# Binder edits against small ribosomal subunit protein uS15

An arginine on a helix of small ribosomal subunit protein uS15, from Apansporoblastina, meets the starting minibinder in several ways at once: through salt bridges, a backbone hydrogen bond and side-chain packing. Around it, other basic residues border an exposed tyrosine and a strip of aliphatic side chains. Every structure and outcome described here comes from computational prediction, and none is measured.

Target sequence: MAKMHSSGKGRSGSVKPYATAFPTWLTKSVDEIKSDVIQMGNKGVPAPDIGTRLRDEYGIGKASDVLGESITRFLQRNGVVPKIPHDLESLVHRANTLRSHLNIYRKDNSAKYRLILVSSRMYRVARYYKRKMRIPGNWKPKLVELNK

Starting binder, 79 residues: SEEEMVMDILFAIEEDDEILEAMVKAHEAYVAGEPDEEASQAVKDFIMEEFGMSEEDAEEYFYFIMERMKEILEEEDNQ

Predicted complex (target, then binder):
């Protein structure tokens, strides 16, 4: 316990916050940033991840300052359709096939069991991708209505 | 957890058409109160092989699955 005088020398070592970091937006044009956002959207990167990347790689705190609108609206205006991962898309398709089948063949118990399991898997996979920010947190599957 | 393992088994069963049919047959017999030993054993054997379980553990999960599917089907009927 020889360090009872802990603040003697160390207390004068003020840490000046490095309060200013130069944003990197000066190294790229607005047009280049817009193109990169569109490319990320076409690859299926969710809008929140795009915003994080703009901050981390380009030093842009607010995407709207550069884009003139929210990332979601900008992507929509430029014809970027959100893509979901292939495994989730496949599960949605399989669920819809089963739902369409059960609207005709309502007593097919095997299909009923399969639909329940496919749907449970679909929601679990969607929850995983929402946590990984690969799809929007408010994403919902587009499902065929039962009982037609 | 046990719930996660039950669901993992059910998802694996759904991917195998033959085992899914066996599970459906086993479950319908289970609900009817007259167990189908052949269909039940097919499902237990799948659990043992696919998940590396002892026969005793696979039998325990088989009954968890039977009750879980019964609950799910009852919930679906009430919606």
């Amino acid at each position: 316990m020889a360090k009872m005088h802990s603040s003697g020398k160390g207390r004068s070592g003020s840490v000046k916050p490095y309060a200013t970091a130069f944003p990197t937006w000066l190294t790229k044009s607005v047009d280049e940033i817009k193109s990169d956002v569109i490319q990320m959207g076409n690859k299926g990167v969710p809008a929140p991840d795009i915003g994080t990347r703009l901050r981390d790689e380009y030093g842009i705190g607010k995407a709207s300052d550069v884009l003139g609108e929210s990332i979601t609206r900008f992507l929509q205006r430029n014809g970027v359709v959100p893509k979901i991962p292939h495994d989730l898309e496949s599960l949605v398709h399989r669920a819809n096939t089963l739902r369409s089948h059960l609207n005709i063949y309502r007593k097919d118990n095997s299909a009923k069991y399969r639909l329940i399991l496919v749907s449970s898997r679909m929601y679990r996979v969607a929850r995983y991708y929402k946590r990984k920010m690969r799809i929007p947190g408010n994403w919902k599957p587009k499902l065929v209505e039962l009982n037609k | 957890s046990e719930e996660e393992m039950v669901m993992d088994i059910l998802f694996a069963i759904e991917e195998d058409d033959e085992i899914l049919e066996a599970m459906v047959k086993a479950h319908e017999a289970y609900v009817a109160g007259e167990p189908d030993e052949e269909a039940s054993q097919a499902v237990k054997d799948f659990i043992m092989e696919e998940f590396g379980m002892s026969e005793e553990d696979a039998e325990e999960y088989f009954y968890f699955i039977m009750e879980r599917m019964k609950e799910i089907l009852e919930e679906e009927d009430n919606q």

Each variant is compared with the working design, meaning the best so far, which is initially the starting binder. All edits are to the binder.

1. D17E lengthens a helix 2 aspartate that forms a salt bridge with target R114. The variant ranks worse, and D17 stays. Glutamate keeps the bridge, but the pose shifts, with new salt bridges from binder D8 to target R124 and binder E14 to target R121. The longer side chain may disturb the fit by more than those pairings repay.

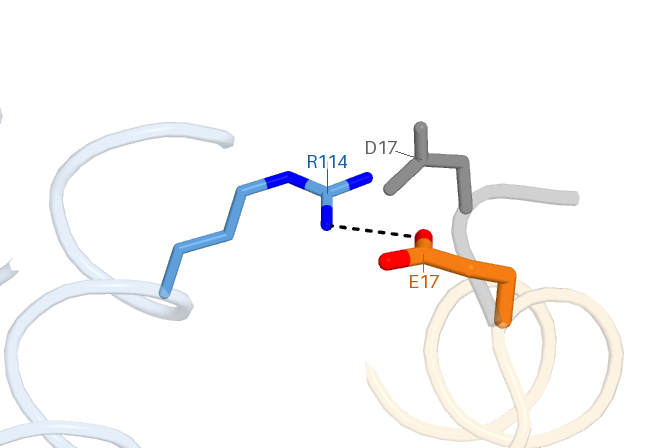
D17E beside target R114, with the old side chain in gray, the new one in orange and the target in blue. In every panel, a dashed line is a polar contact in that particular model; the description keeps to bonds found in a majority of the models.

2. H27L replaces a helix 2 histidine that lies against target Y113 and hydrogen-bonds to it. The edit is predicted to be severely damaging and is dropped. The binder can no longer be placed reliably. Leucine has neither a flat ring nor a polar group, so either loss could be responsible.

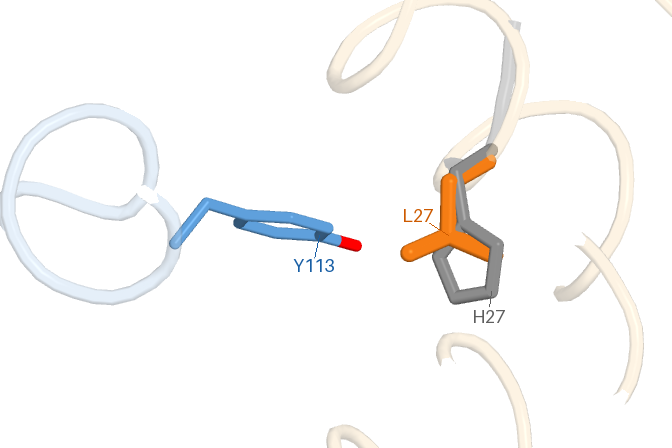
H27L and target Y113, with the variant laid onto the earlier design's pose.

3. D77E adds a methylene to a helix 4 aspartate that has no lasting contact with the target. This variant ranks far worse and is set aside. No dependable binding arrangement emerges, and the starting contacts do not explain why.

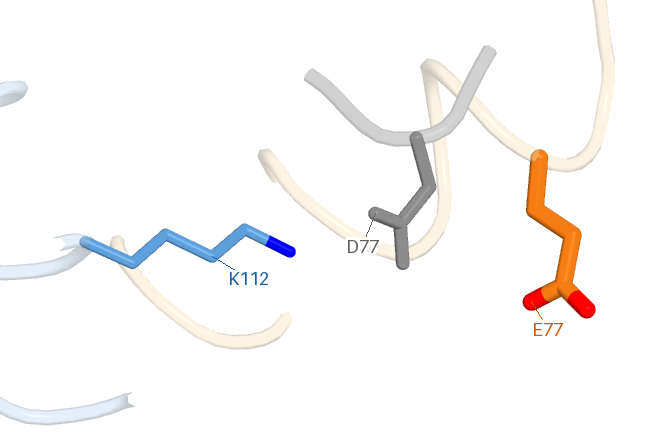
D77E near target K112, superimposed on the earlier design's pose.

4. D17Y exchanges the aspartate paired with target R114 for a large, neutral aromatic residue. It ranks far worse, and the binder's position becomes uncertain. Taken with D17E, this suggests that both the charge and the short reach of aspartate matter, since keeping only the charge does less harm than losing both.

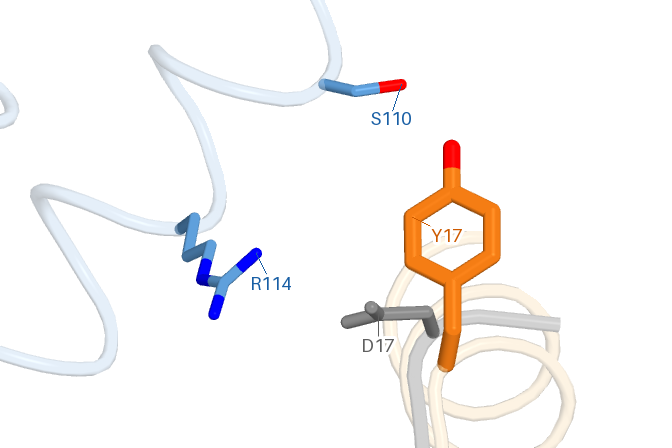
D17Y with target S110 and R114.

5. F11A removes a helix 1 ring that rests against target S120, R121 and R124. The predicted damage is large, so F11 stays. The complex has no well-defined geometry. Arginine side chains offer nonpolar stems as well as charged tips, and alanine is probably too small to cover them.

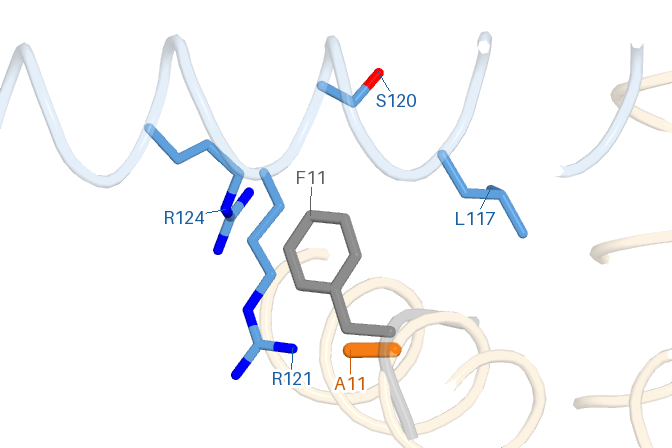
F11A laid onto the earlier design's pose, with target L117, S120, R121 and R124.

6. E76Y puts a tyrosine on helix 4, where glutamate makes no consistent target contact. The edit is predicted to be advantageous and enters the working design. The ring settles against target K112 and I116, the pose shifts, and binder D8 gains a salt bridge to target R124. Covering more nonpolar surface is a likely benefit, though the new bridge may contribute too.

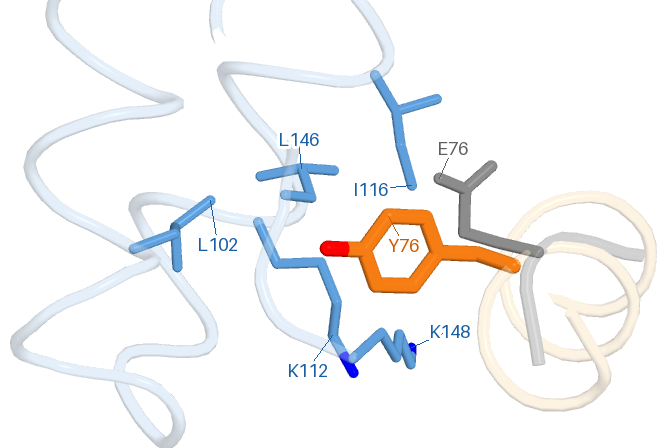
E76Y among target L102, K112, I116, L146 and K148.

7. E14Q neutralizes a helix 1 glutamate that forms salt bridges with target R94 and R114, makes a backbone hydrogen bond with R114, and touches R114, L117 and V118. The variant ranks far worse and is discarded. Glutamine still bonds to the R114 backbone and touches L117 and V118, but the salt bridges disappear. Binder M23 and H27 also lose their packing against target Y113, while binder Y76 reaches target L102. Since the two side chains are similar in size, lost charge is the likely cause.

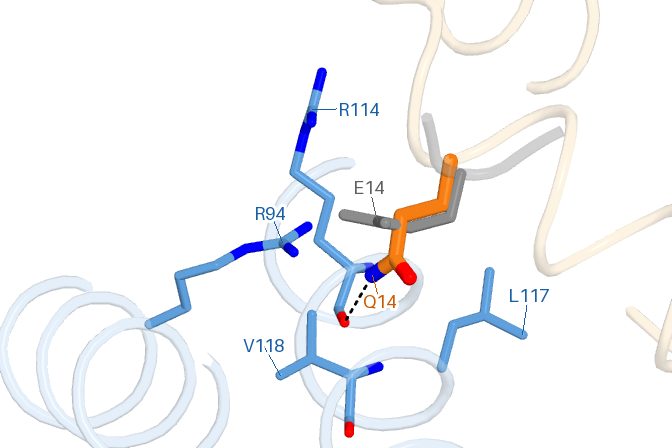
E14Q with target R94, R114, L117 and V118.

8. E28L substitutes leucine for a helix 2 glutamate that hydrogen-bonds to target N109. It ranks better and is carried forward with E76Y. Leucine now leans against N109, and binder M69 gains contact with target L117. A nonpolar contact may be worth more here than a hydrogen bond that has to compete with water.

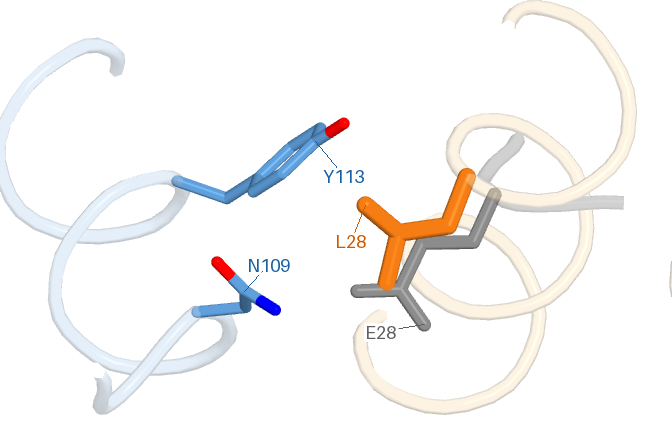
E28L beside target N109 and Y113.

9. L10A shortens the helix 1 leucine that sits against target L117. This is predicted to be strongly damaging, and L10 is retained. Alanine still touches L117, but the surrounding contacts rearrange. Some appear, including binder F11 with target L117, while binder D8, F11 and E14 lose target R124, S120 and V118, respectively. Leucine's bulk may hold helix 1 at the spacing its neighbours need.

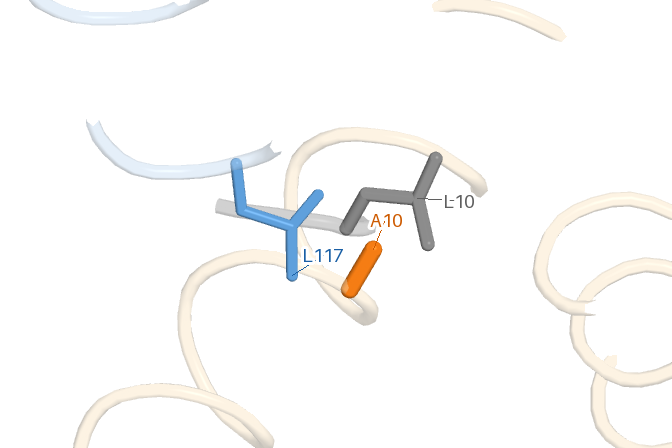
L10A facing target L117.

10. L28H places histidine where the recently added leucine touches target N109. The result ranks worse, so leucine remains. Histidine also touches N109, so the contacts alone do not separate them. With both glutamate and histidine ranking below leucine, the position appears to prefer a nonpolar side chain.

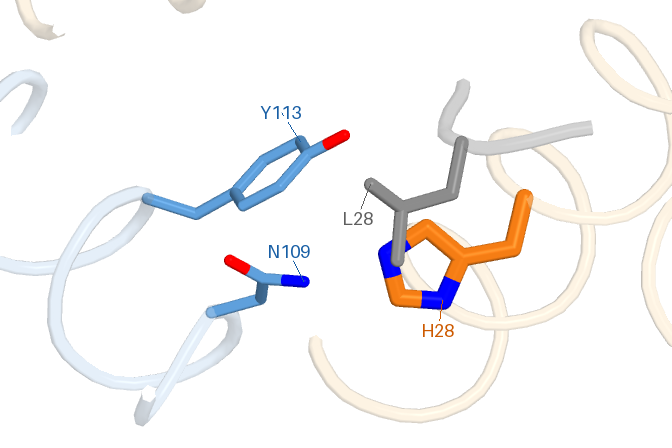
L28H beside target N109 and Y113.

11. E14R reverses the charge of the glutamate that bridges target R94 and R114. Predicted to be severely damaging, the edit is rejected. The model finds no trustworthy placement for the binder. A positive side chain would probably be repelled by these arginines, and, as with E14Q, the acid that paired with them is gone.

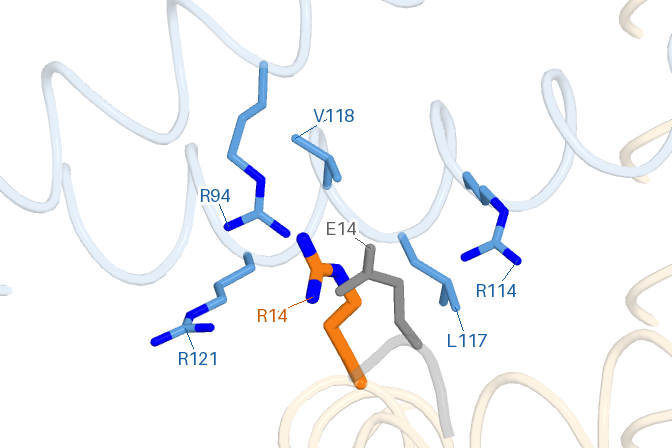
E14R among target R94, R114, L117, V118 and R121.

12. V43T introduces a hydroxyl on helix 3, at a valine with no persistent target contact. The edit is predicted to be tolerated, ranking about the same, and is not adopted. Threonine does not engage the target either, and its similar branched shape probably leaves the fold undisturbed.

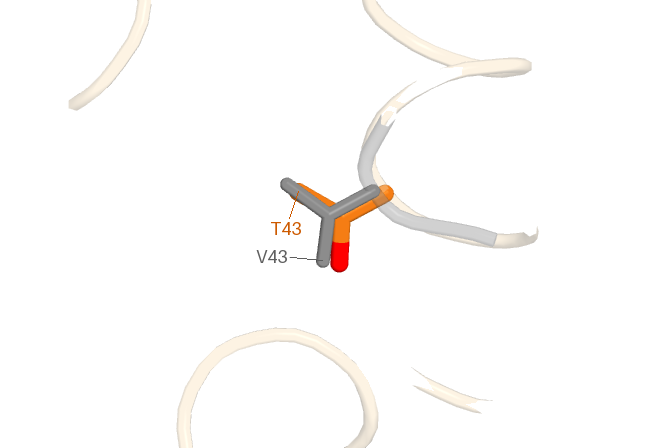
V43T, with no target residue close enough to be drawn.

13. I72L changes the branching of a helix 4 side chain that meets target I116. The variant ranks better and becomes the working design. Leucine touches the same residue, so the contacts offer no clear explanation. It may fit I116 more comfortably, or its greater tendency to form helices may help.

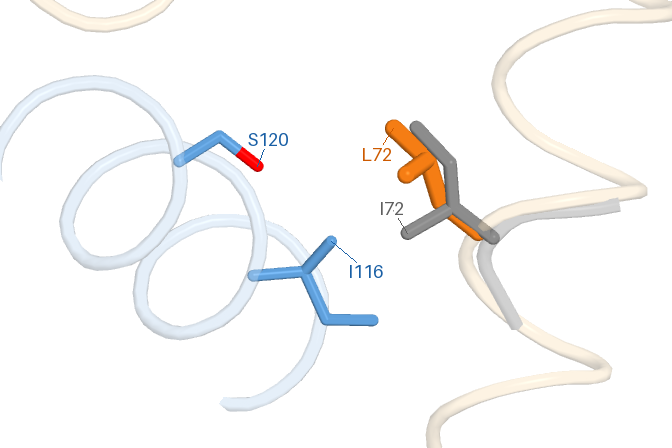
I72L with target I116 and S120.

14. Y76F removes the hydroxyl from the tyrosine now lying against target K112, I116 and L146. The ranking is essentially unchanged, and Y76 stays. Phenylalanine keeps those contacts and adds target L115, while binder V24 picks up target S110. The ring, more than the hydroxyl, therefore seems to supply the advantage over glutamate.

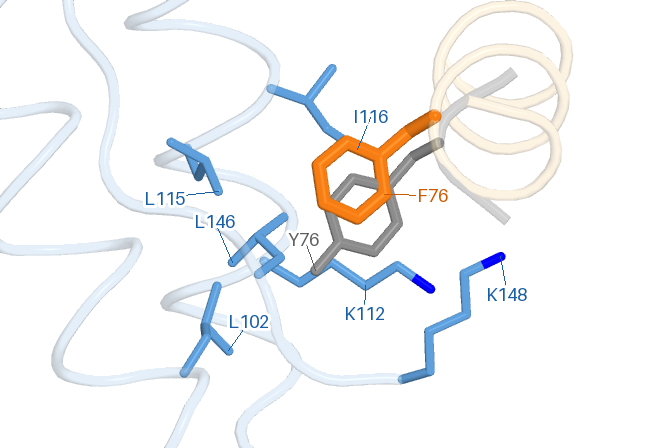
Y76F among target L102, K112, L115, I116, L146 and K148.

15. L10Y enlarges the leucine facing target L117 into an aromatic residue. It ranks worse and is not kept. Tyrosine maintains the L117 contact, but binder M23 loses touch with target Y113. Alongside L10A, this suggests a preference for a medium-sized nonpolar residue, with too little bulk costing more than too much.

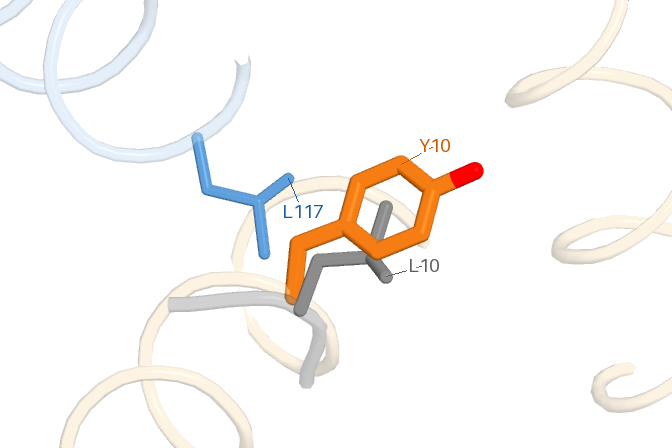
L10Y facing target L117.

16. L20Y replaces a helix 2 leucine that lies along target R114. The edit is predicted to be tolerated, with no clear gain, so the working design keeps leucine. Tyrosine hydrogen-bonds to the backbone of target S110 and R114 and rests against Y113 and R114, while binder E14 loses contact with target V118. These gains and losses may roughly cancel.

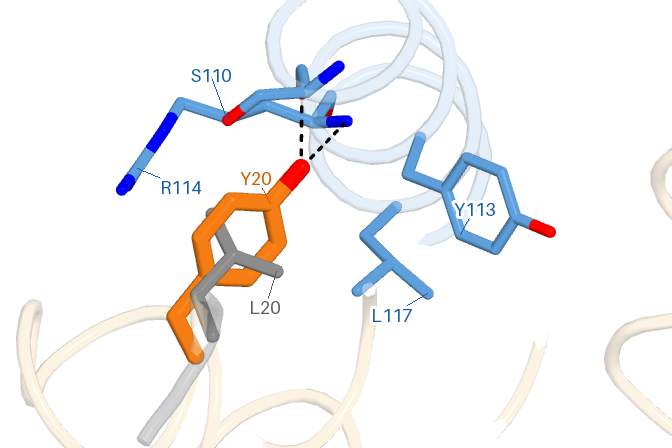
L20Y with target S110, Y113, R114 and L117.

The best design overall is E28L/I72L/E76Y. It ranks far better than the start, and its interface is predicted with confidence.

Final sequence: SEEEMVMDILFAIEEDDEILEAMVKAHLAYVAGEPDEEASQAVKDFIMEEFGMSEEDAEEYFYFIMERMKELLEEYDNQ

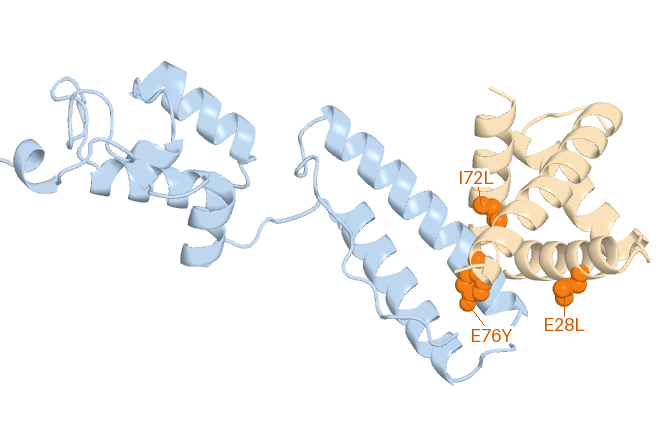
The whole final complex, with the target in pale blue, the binder in pale orange and the E28L/I72L/E76Y side chains as orange spheres.

The predictions favor a binder that answers the target's basic residues with acids while covering the nonpolar surface between them. On helix 1, they call for glutamate at 14 to pair with target R94 and R114, phenylalanine at 11 against the R121 and R124 side chains, and leucine at 10 against L117. Binder D8 and E15 add modelled salt bridges, although neither is tested by an edit.

On helix 2, the preferred residues are a short acid at 17 for target R114, histidine at 27 for target Y113, and leucine at 28 against target N109 and Y113. Position 20 accepts leucine or tyrosine. On helix 4, the predictions favor leucine at 72 and an aromatic ring at 76, both on target I116. They also favor aspartate at 77, which pairs with target K112 in the final model.

For predicted binding, the things to avoid are removing the negative charge at 14 or 17, lengthening the aspartates at 17 or 77, and trimming 10 or 11 to alanine. Tyrosine at 10, leucine at 27 and the polar residues tried at 28 are also disfavored.